Sequence edits in a minibinder against a GIY-YIG domain-containing protein

The target is a GIY-YIG domain-containing protein from the Terrabacteria group, possibly a single domain of it. The site consists of strands rich in leucine and tyrosine, together with neighboring loops.

Target sequence: MAPEKNTAEEETAYVYLLLCGDGTYYCGYTVDMERRLAAHRAGKGAKYTRGRGLLTLVYLERLPNKRAALCREAALKRLPRSRKEALLQSPGNLAGGENGNHL

Starting minibinder, 92 residues: QKIKKIAIKEGDSWAEQTFEKFRSKKTGEIMYKLTIELKTKDGEEFRATPQASKDKIEENAKIIIEFLKMEFGLSELLEKIYEVFKEYLKAQ

The predicted pose of the binder on its target:
């Protein structure tokens, strides 16, 4: 009956990168879709990305919990651009998987 | 390399999906790509392009669809996109 313990371990979390229309990357994470929806309704969501043209989801990674996602987000934010771009080609990327050859 | 484009509208929002099938030059595997483009009633545009081998693309697409439903709330539209994609895969 310890809800906080179950919530932390049972929640699937994600870390993601968006490529914005101006060519910059935005790194975010999400751990609780209901809480994220509430933040969006309150105008606190994706503020950095508003008005930046087409947003493309280029990286998505599933993590086992919030703590893992926070650590991963911090690590991704510190990567230089070339390393972020290499990451997009990793087999763990749910948004792109392996580098798709455009035949 | 088959491309199929389908547009679906829900109120003032709409989505477009494109399917691609191609051979990876790195692995030689046949890959599948679903491109989803959303336009919200507020004029914002969003794109996601999950791609993977046949045995993984359905799960990857579902995860991307669920992410988009939580971000934008267009559940009926996005479920329809997923169902149409599953029918495309079944035909492959």
């Amino acid at each position: 009956m310890a809800p906080e313990k179950n919530t932390a371990e049972e929640e699937t979390a994600y870390v993601y990168l968006l490529l914005c229309g101006d060519g910059t990357y935005y790194c975010g994470y999400t751990v609780d879709m209901e809480r994220r929806l509430a933040a969006h309704r309150a105008g606190k969501g994706a503020k950095y990305t508003r008005g930046r043209g087409l947003l493309t989801l280029v990286y998505l990674e599933r993590l086992p919990n919030k703590r893992a996602a926070l650590c991963r987000e911090a690590a991704l934010k510190r990567l230089p651009r070339s390393r972020k771009e290499a990451l997009l080609q990793s087999p763990g990327n749910l948004a792109g998987g392996e580098n798709g050859n455009h035949l | 390399q088959k491309i199929k484009k389908i547009a679906i509208k829900e109120g003032d929002s709409w989505a477009e999906q494109t399917f691609e099938k191609f051979r990876s030059k790195k692995t030689g595997e046949i890959m599948y790509k679903l491109t989803i483009e959303l336009k919200t009633k507020d004029g914002e545009e969003f794109r996601a392009t999950p791609q993977a081998s046949k045995d993984k693309i359905e799960e990857n697409a579902k995860i991307i669809i669920e992410f988009l439903k939580m971000e934008f709330g267009l559940s009926e539209l996005l479920e329809k996109i997923y169902e149409v994609f599953k029918e495309y895969l079944k035909a492959q």

All structures and outcomes here reflect a computed view of the interface, not laboratory measurements. At the start, the binder's fourth strand pairs with the backbone of target Leu55 and Leu57, while its first helix lies across target Tyr14, Tyr16 and Leu60. Each variant is made from the best design so far, called the parent, and its edits are kept only if it improves on that parent.

The first variant combines E44I and I64V. Binder Glu44, on the fourth strand, grazes target Arg50, while the helix's Ile64 rests on target Leu57, Leu60 and Ala95. The variant is predicted to bind better and becomes the parent. The binder shifts: its Ile44 and Phe72 meet target Tyr48, its Glu71 forms a salt bridge with target Lys47, and its Val64 makes only light contact. Covering the tyrosine with nonpolar side chains may help, though neither edit can be credited alone.

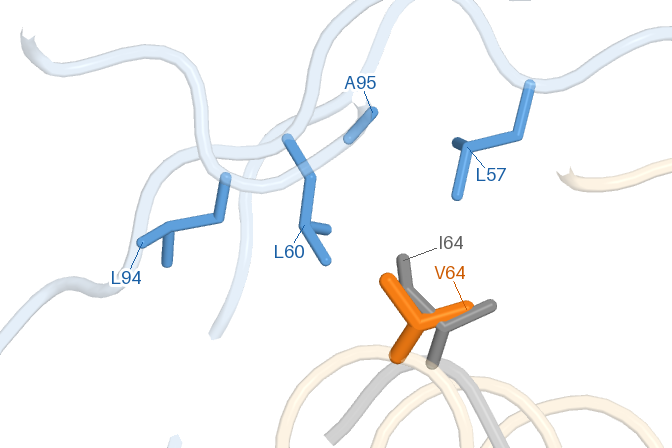
I64V near target Leu57, Leu60, Leu94 and Ala95, with the old side chain gray, the new one orange and target residues blue. Only one of the repeated predictions is pictured each time, with dashes for its possible hydrogen bonds; the text counts only contacts that most of the models share.

K33V and R47H come next. Binder Lys33 has no lasting contact, whereas binder Arg47 lies against target Leu54, hydrogen-bonds to target Thr56 and takes part in the strand pairing. With both edits in place, the binder is expected to fall far short of the parent. It has no reliable placement on the target, which could reflect disturbed pairing or a change within its own sheet.

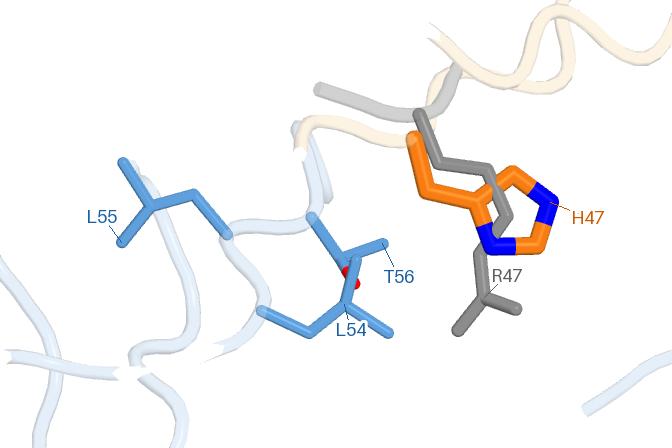
R47H beside target Leu54, Leu55 and Thr56.

K26M alters a binder loop residue with no stable contact, and E45A alters one that touches target Leu54 and pairs with target Leu55. The predicted interface is about as good as the parent's. Binder Ala45 keeps both interactions, plausibly because backbone hydrogen bonding needs no long side chain.

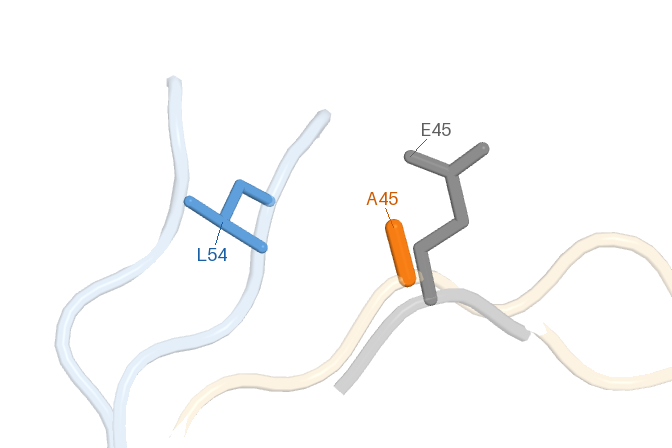
E45A beside target Leu54.

I44H and E71T change two residues that touch target Tyr48. Binder Glu71 also hydrogen-bonds to that tyrosine and to target Thr30, and pairs with the charge of target Lys47. Predicted binding is far worse. The binder moves, leaving its His44 brushing target Leu37 and its Thr71 on target Met33. Threonine is short and uncharged, so the lost polar network probably contributes, as may the lost isoleucine packing.

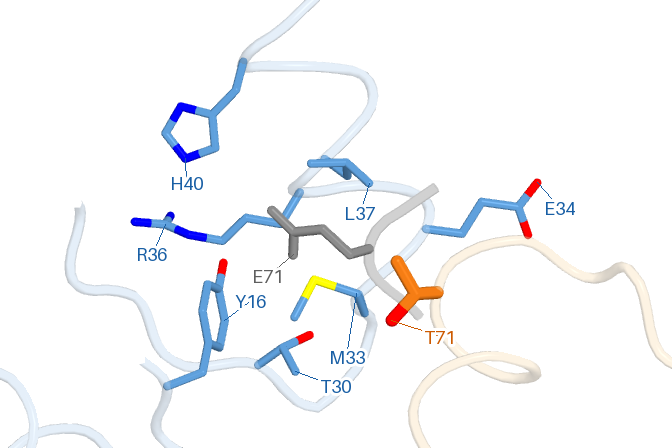
E71T with target Tyr16, Thr30, Met33 and Leu37.

A48Q is paired with E71Q. Binder Ala48 sits against target Leu57, and binder Glu71 holds the polar network just described. With these edits, the binder is predicted to underperform the parent by a wide margin, and no dependable complex emerges. Glutamine may crowd the alanine's space and cannot replace a salt bridge, but the two effects are not separated.

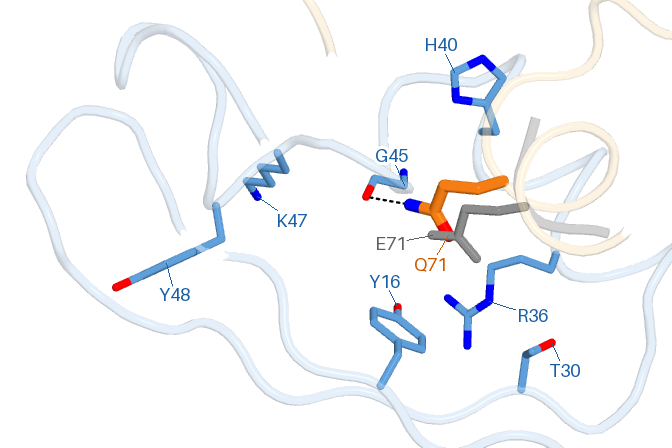
E71Q near target Thr30, Lys47 and Tyr48.

F46L and R47P fall on the fourth strand, where binder Phe46 contacts target Leu18, Leu55 and Leu57 and binder Arg47 pairs with the target backbone. The computed interface is far worse than the parent's, and the binder's position is uncertain. Proline lacks the amide hydrogen used in strand pairing, a likely cause, and leucine may also fill the phenylalanine's space poorly.

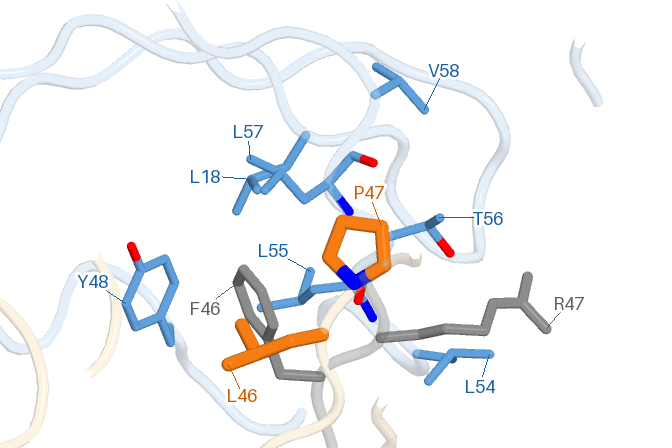
R47P and F46L laid onto the earlier design's pose, near target Leu18, Leu55, Thr56 and Leu57.

I44V and Q51L change binder residues that touch target Tyr48 and Gly97, respectively. This variant is predicted to bind about as well as the parent. Both contacts persist, suggesting that a smaller branched, nonpolar side chain suffices against the tyrosine.

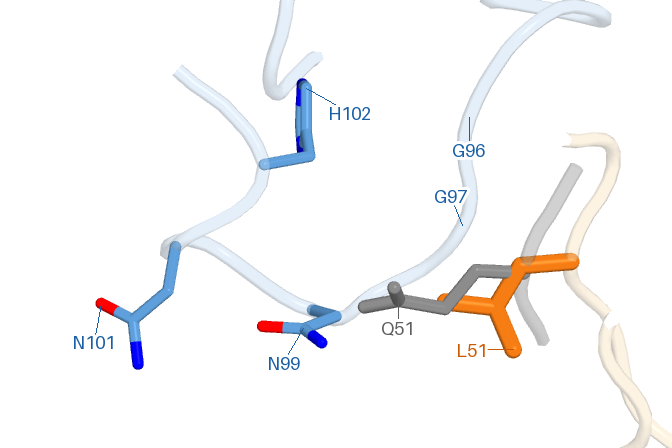
Q51L near target Gly96, Gly97 and His102.

Q51L is then combined with F67L. Binder Gln51 touches target Gly97, and the helix's Phe67 spans target Tyr14, Tyr16, Thr30, Leu57 and Leu60. The edited binder is expected to underperform the parent. It shifts, and its Leu67 retains only target Tyr16 and Leu57. Because Q51L is tolerated in the previous variant, loss of the broad aromatic ring is the likelier cause.

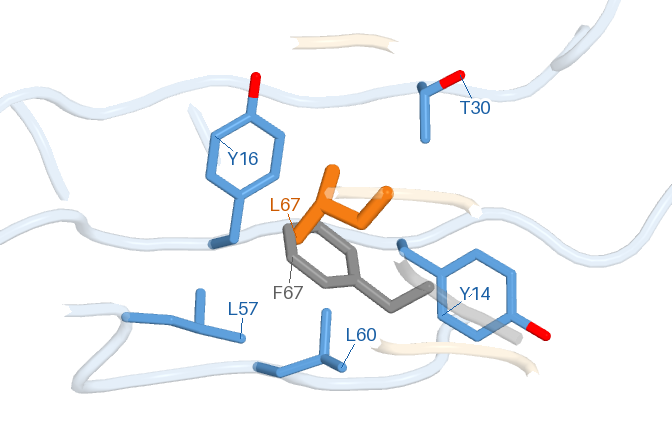
F67L among target Tyr14, Tyr16, Thr30, Leu57 and Leu60.

F46Q alone replaces the ring resting on target Leu18, Leu55 and Leu57. The modelled interface is far worse than the parent's, with no well-defined binding arrangement. This isolates binder position 46, where a polar amide is presumably a poor partner for a cluster of leucines.

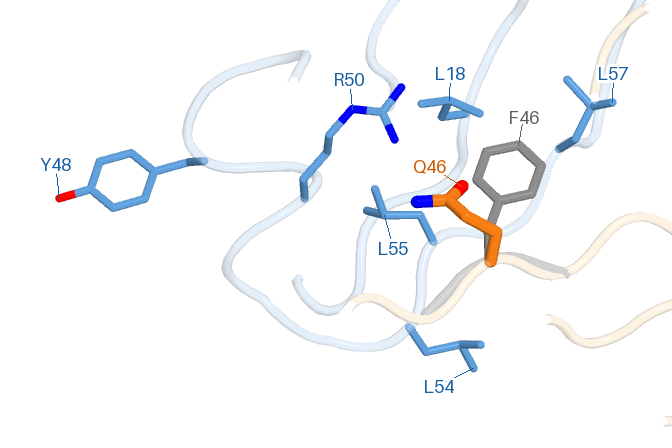
F46Q with target Leu18, Leu55 and Leu57.

I44Y and F46Y put tyrosines at the binder positions facing target Tyr48 and that same leucine cluster. The variant is predicted to bind worse. Binder Tyr44 turns to target Ala46 and Arg50, hydrogen-bonding to the latter, while binder Tyr46 keeps only target Leu55. The salt bridge to target Lys47 also disappears. A hydroxyl may be unwelcome among the leucines, although added bulk at binder position 44 could matter too.

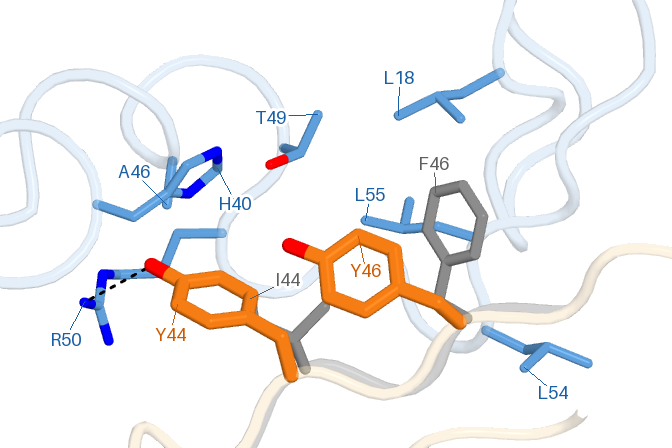
F46Y and I44Y near target Leu18, Ala46, Arg50 and Leu55.

R47Y replaces the arginine lying over target Leu54 and Thr56. With it in place, the binder underperforms the parent in the prediction. Tyrosine preserves the packing and backbone pairing but loses the hydrogen bond to target Thr56, suggesting that arginine's flexible, polar side chain contributes in its own right.

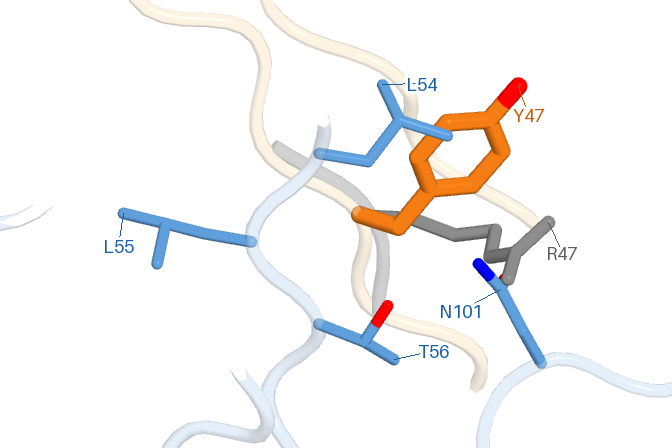
R47Y beside target Leu54, Leu55 and Thr56.

E45M changes the glutamate next to target Leu54. The predicted interface is roughly equal to the parent's. Binder Met45 keeps the existing contacts and also reaches target Gly53, which apparently adds little.

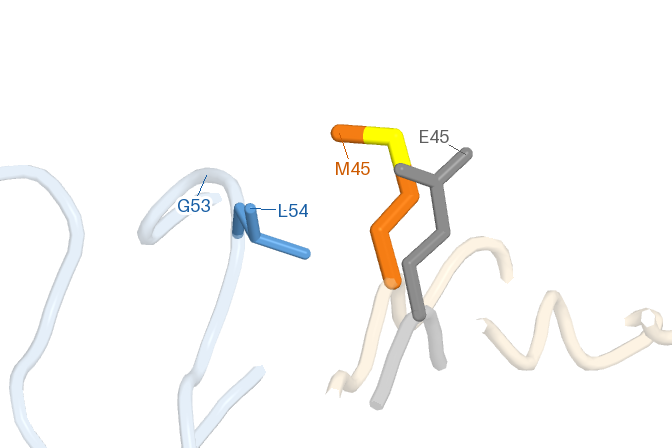
E45M beside target Gly53 and Leu54.

I63A shortens a helix residue that contacts target Tyr14 and Leu94. The variant is predicted to bind better and becomes the parent. Alanine retains both partners, while binder Asn60 now meets target Leu94 and binder Glu66 meets target Tyr14. Removing bulk probably lets the helix settle more closely.

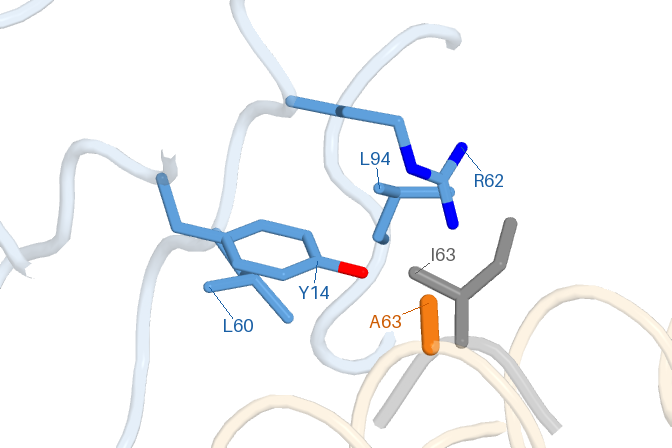
I63A among target Tyr14, Leu60, Arg62 and Leu94.

E66D and K69E both lie on the helix. Binder Glu66 hydrogen-bonds to target Tyr14, and binder Lys69 has no persistent partner. With these edits, the binder is expected to match the parent. Its Asp66 touches the tyrosine without the hydrogen bond, and its Glu69 skims target Arg35 and Ala38. Gains elsewhere, including a backbone hydrogen bond from binder Phe72 to target Gly43, may offset the loss.

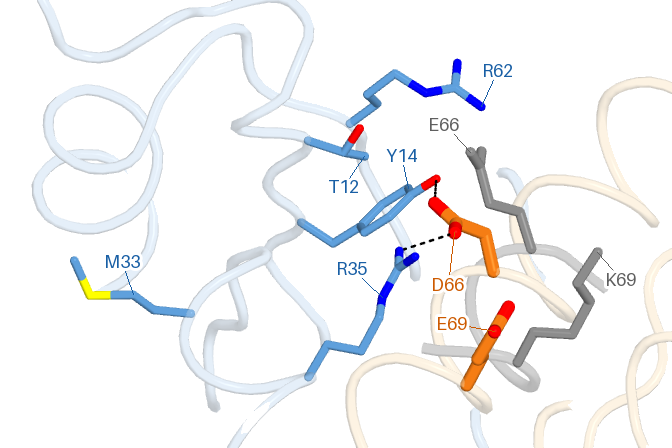
E66D and K69E near target Tyr14, Arg35 and Arg62.

M31A changes a third-strand residue with no regular target contact, and E45Q changes the neighbor of target Leu54. The computed interface is about level with the parent's. Binder Gln45 makes the same contacts as glutamate, so the charge there appears dispensable.

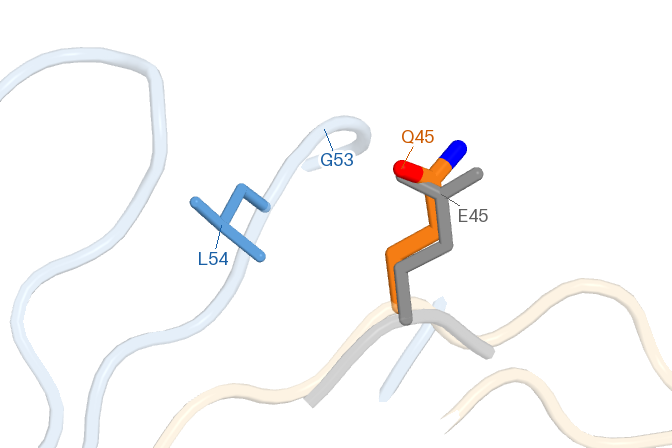
E45Q beside target Gly53 and Leu54.

F67V and E71N replace the helix's aromatic contact with the target sheet and its link to target Thr30, Lys47 and Tyr48. Predicted binding is far worse. In a shifted complex, binder Val67 reaches only target Tyr14 and Leu60, and binder Asn71 touches target Thr30 and Met33 without the former polar bonds. Both side chains are probably too short for these roles, and asparagine also lacks the charge.

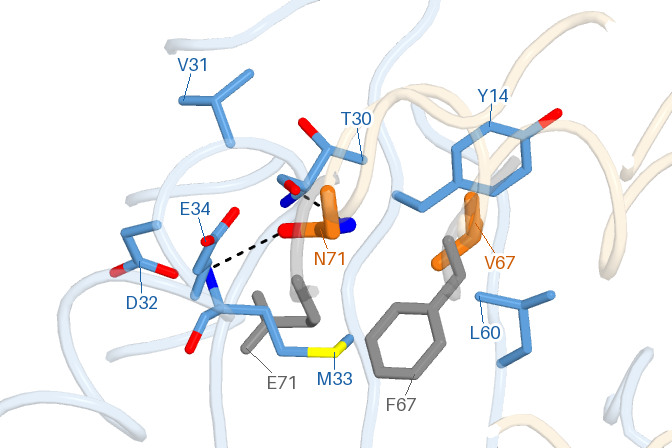
E71N and F67V with target Tyr14, Thr30, Met33 and Leu60.

A63G removes the methyl group touching target Tyr14 and Leu94. The edited binder is predicted to perform much like the parent. Glycine makes only faint contact, while binder Glu66 gains a salt bridge to target Arg62. Small size seems to matter more here than direct packing.

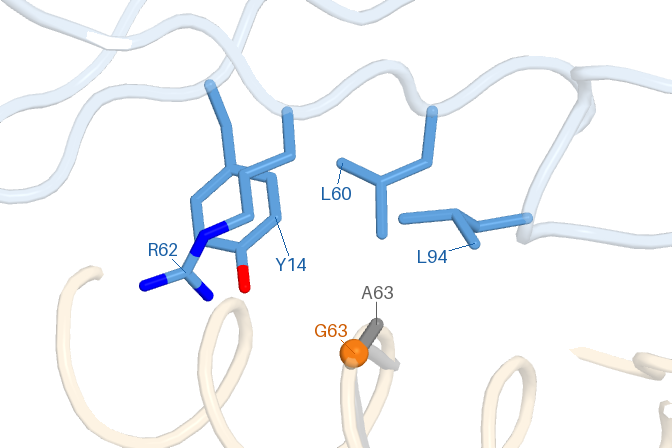
A63G among target Tyr14, Leu60, Arg62 and Leu94.

E45L comes with Q51A. Binder Glu45 rests on target Leu54, and binder Gln51 now just brushes target Gly96 and Glu98. The predicted interface is better than the parent's, and both edits are carried forward. Local contacts change little, but binder Glu20 gains a hydrogen bond to target His102, binder Phe22 meets target Gly100, and binder Glu66 bridges to target Arg62. Leucine may suit its nonpolar neighbor, or alanine may make room for the target loop; the contacts do not settle which.

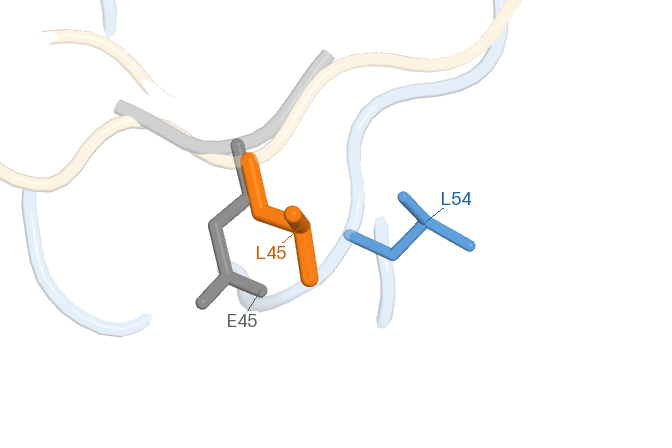
E45L beside target Leu54.

D42E alters a binder loop residue without a steady partner, and N60K alters a helix residue touching target Leu94. The variant is predicted to bind worse. Binder Lys60 adds hydrogen bonds to the backbone of target Asn93 and Gly96, but the parent's newly gained contacts with target His102, Gly100 and Arg62 vanish. The longer side chain may rearrange the target loop, though D42E cannot be excluded.

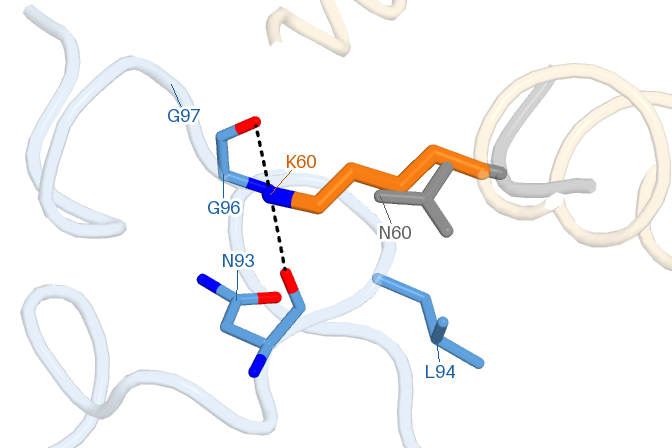
N60K near target Asn93, Leu94, Gly96 and Gly97.

The best design overall carries E44I, E45L, Q51A, I63A and I64V. It is predicted to bind far better than the starting design, and its interface is modelled with confidence.

Final sequence: QKIKKIAIKEGDSWAEQTFEKFRSKKTGEIMYKLTIELKTKDGILFRATPAASKDKIEENAKAVIEFLKMEFGLSELLEKIYEVFKEYLKAQ

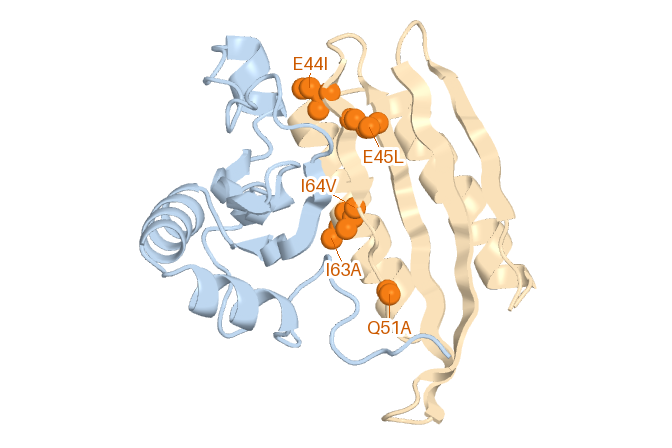
The final complex, with the target pale blue, the binder pale orange and side chains that differ from the start as orange spheres.

Against this target, the predictions favor a binder strand paired with the backbone of target Leu55 and Leu57. Along it, they prefer a branched nonpolar residue at binder position 44 against target Tyr48, phenylalanine at 46 in the leucine cluster, arginine at 47 and probably a small residue at 48. Binder position 45 accepts varied side chains, with leucine favored in combination with alanine at 51.

On the binder helix, the predictions favor a small residue at 63, a broad aromatic ring at 67 and glutamate at 71, facing target Thr30, Lys47 and Tyr48, although the evidence for the last two positions comes from paired edits. Binder Asn60, Val64, Glu66, Met70 and Phe72 complete this face, while binder Glu20 and Phe22 engage the loop around target His102. The clearest changes to avoid are a polar amide at binder position 46 and tyrosine at 47. Variants that put proline in the pairing strand, shrink binder Phe67, replace binder Glu71 or place lysine at binder position 60 are also predicted to fare worse.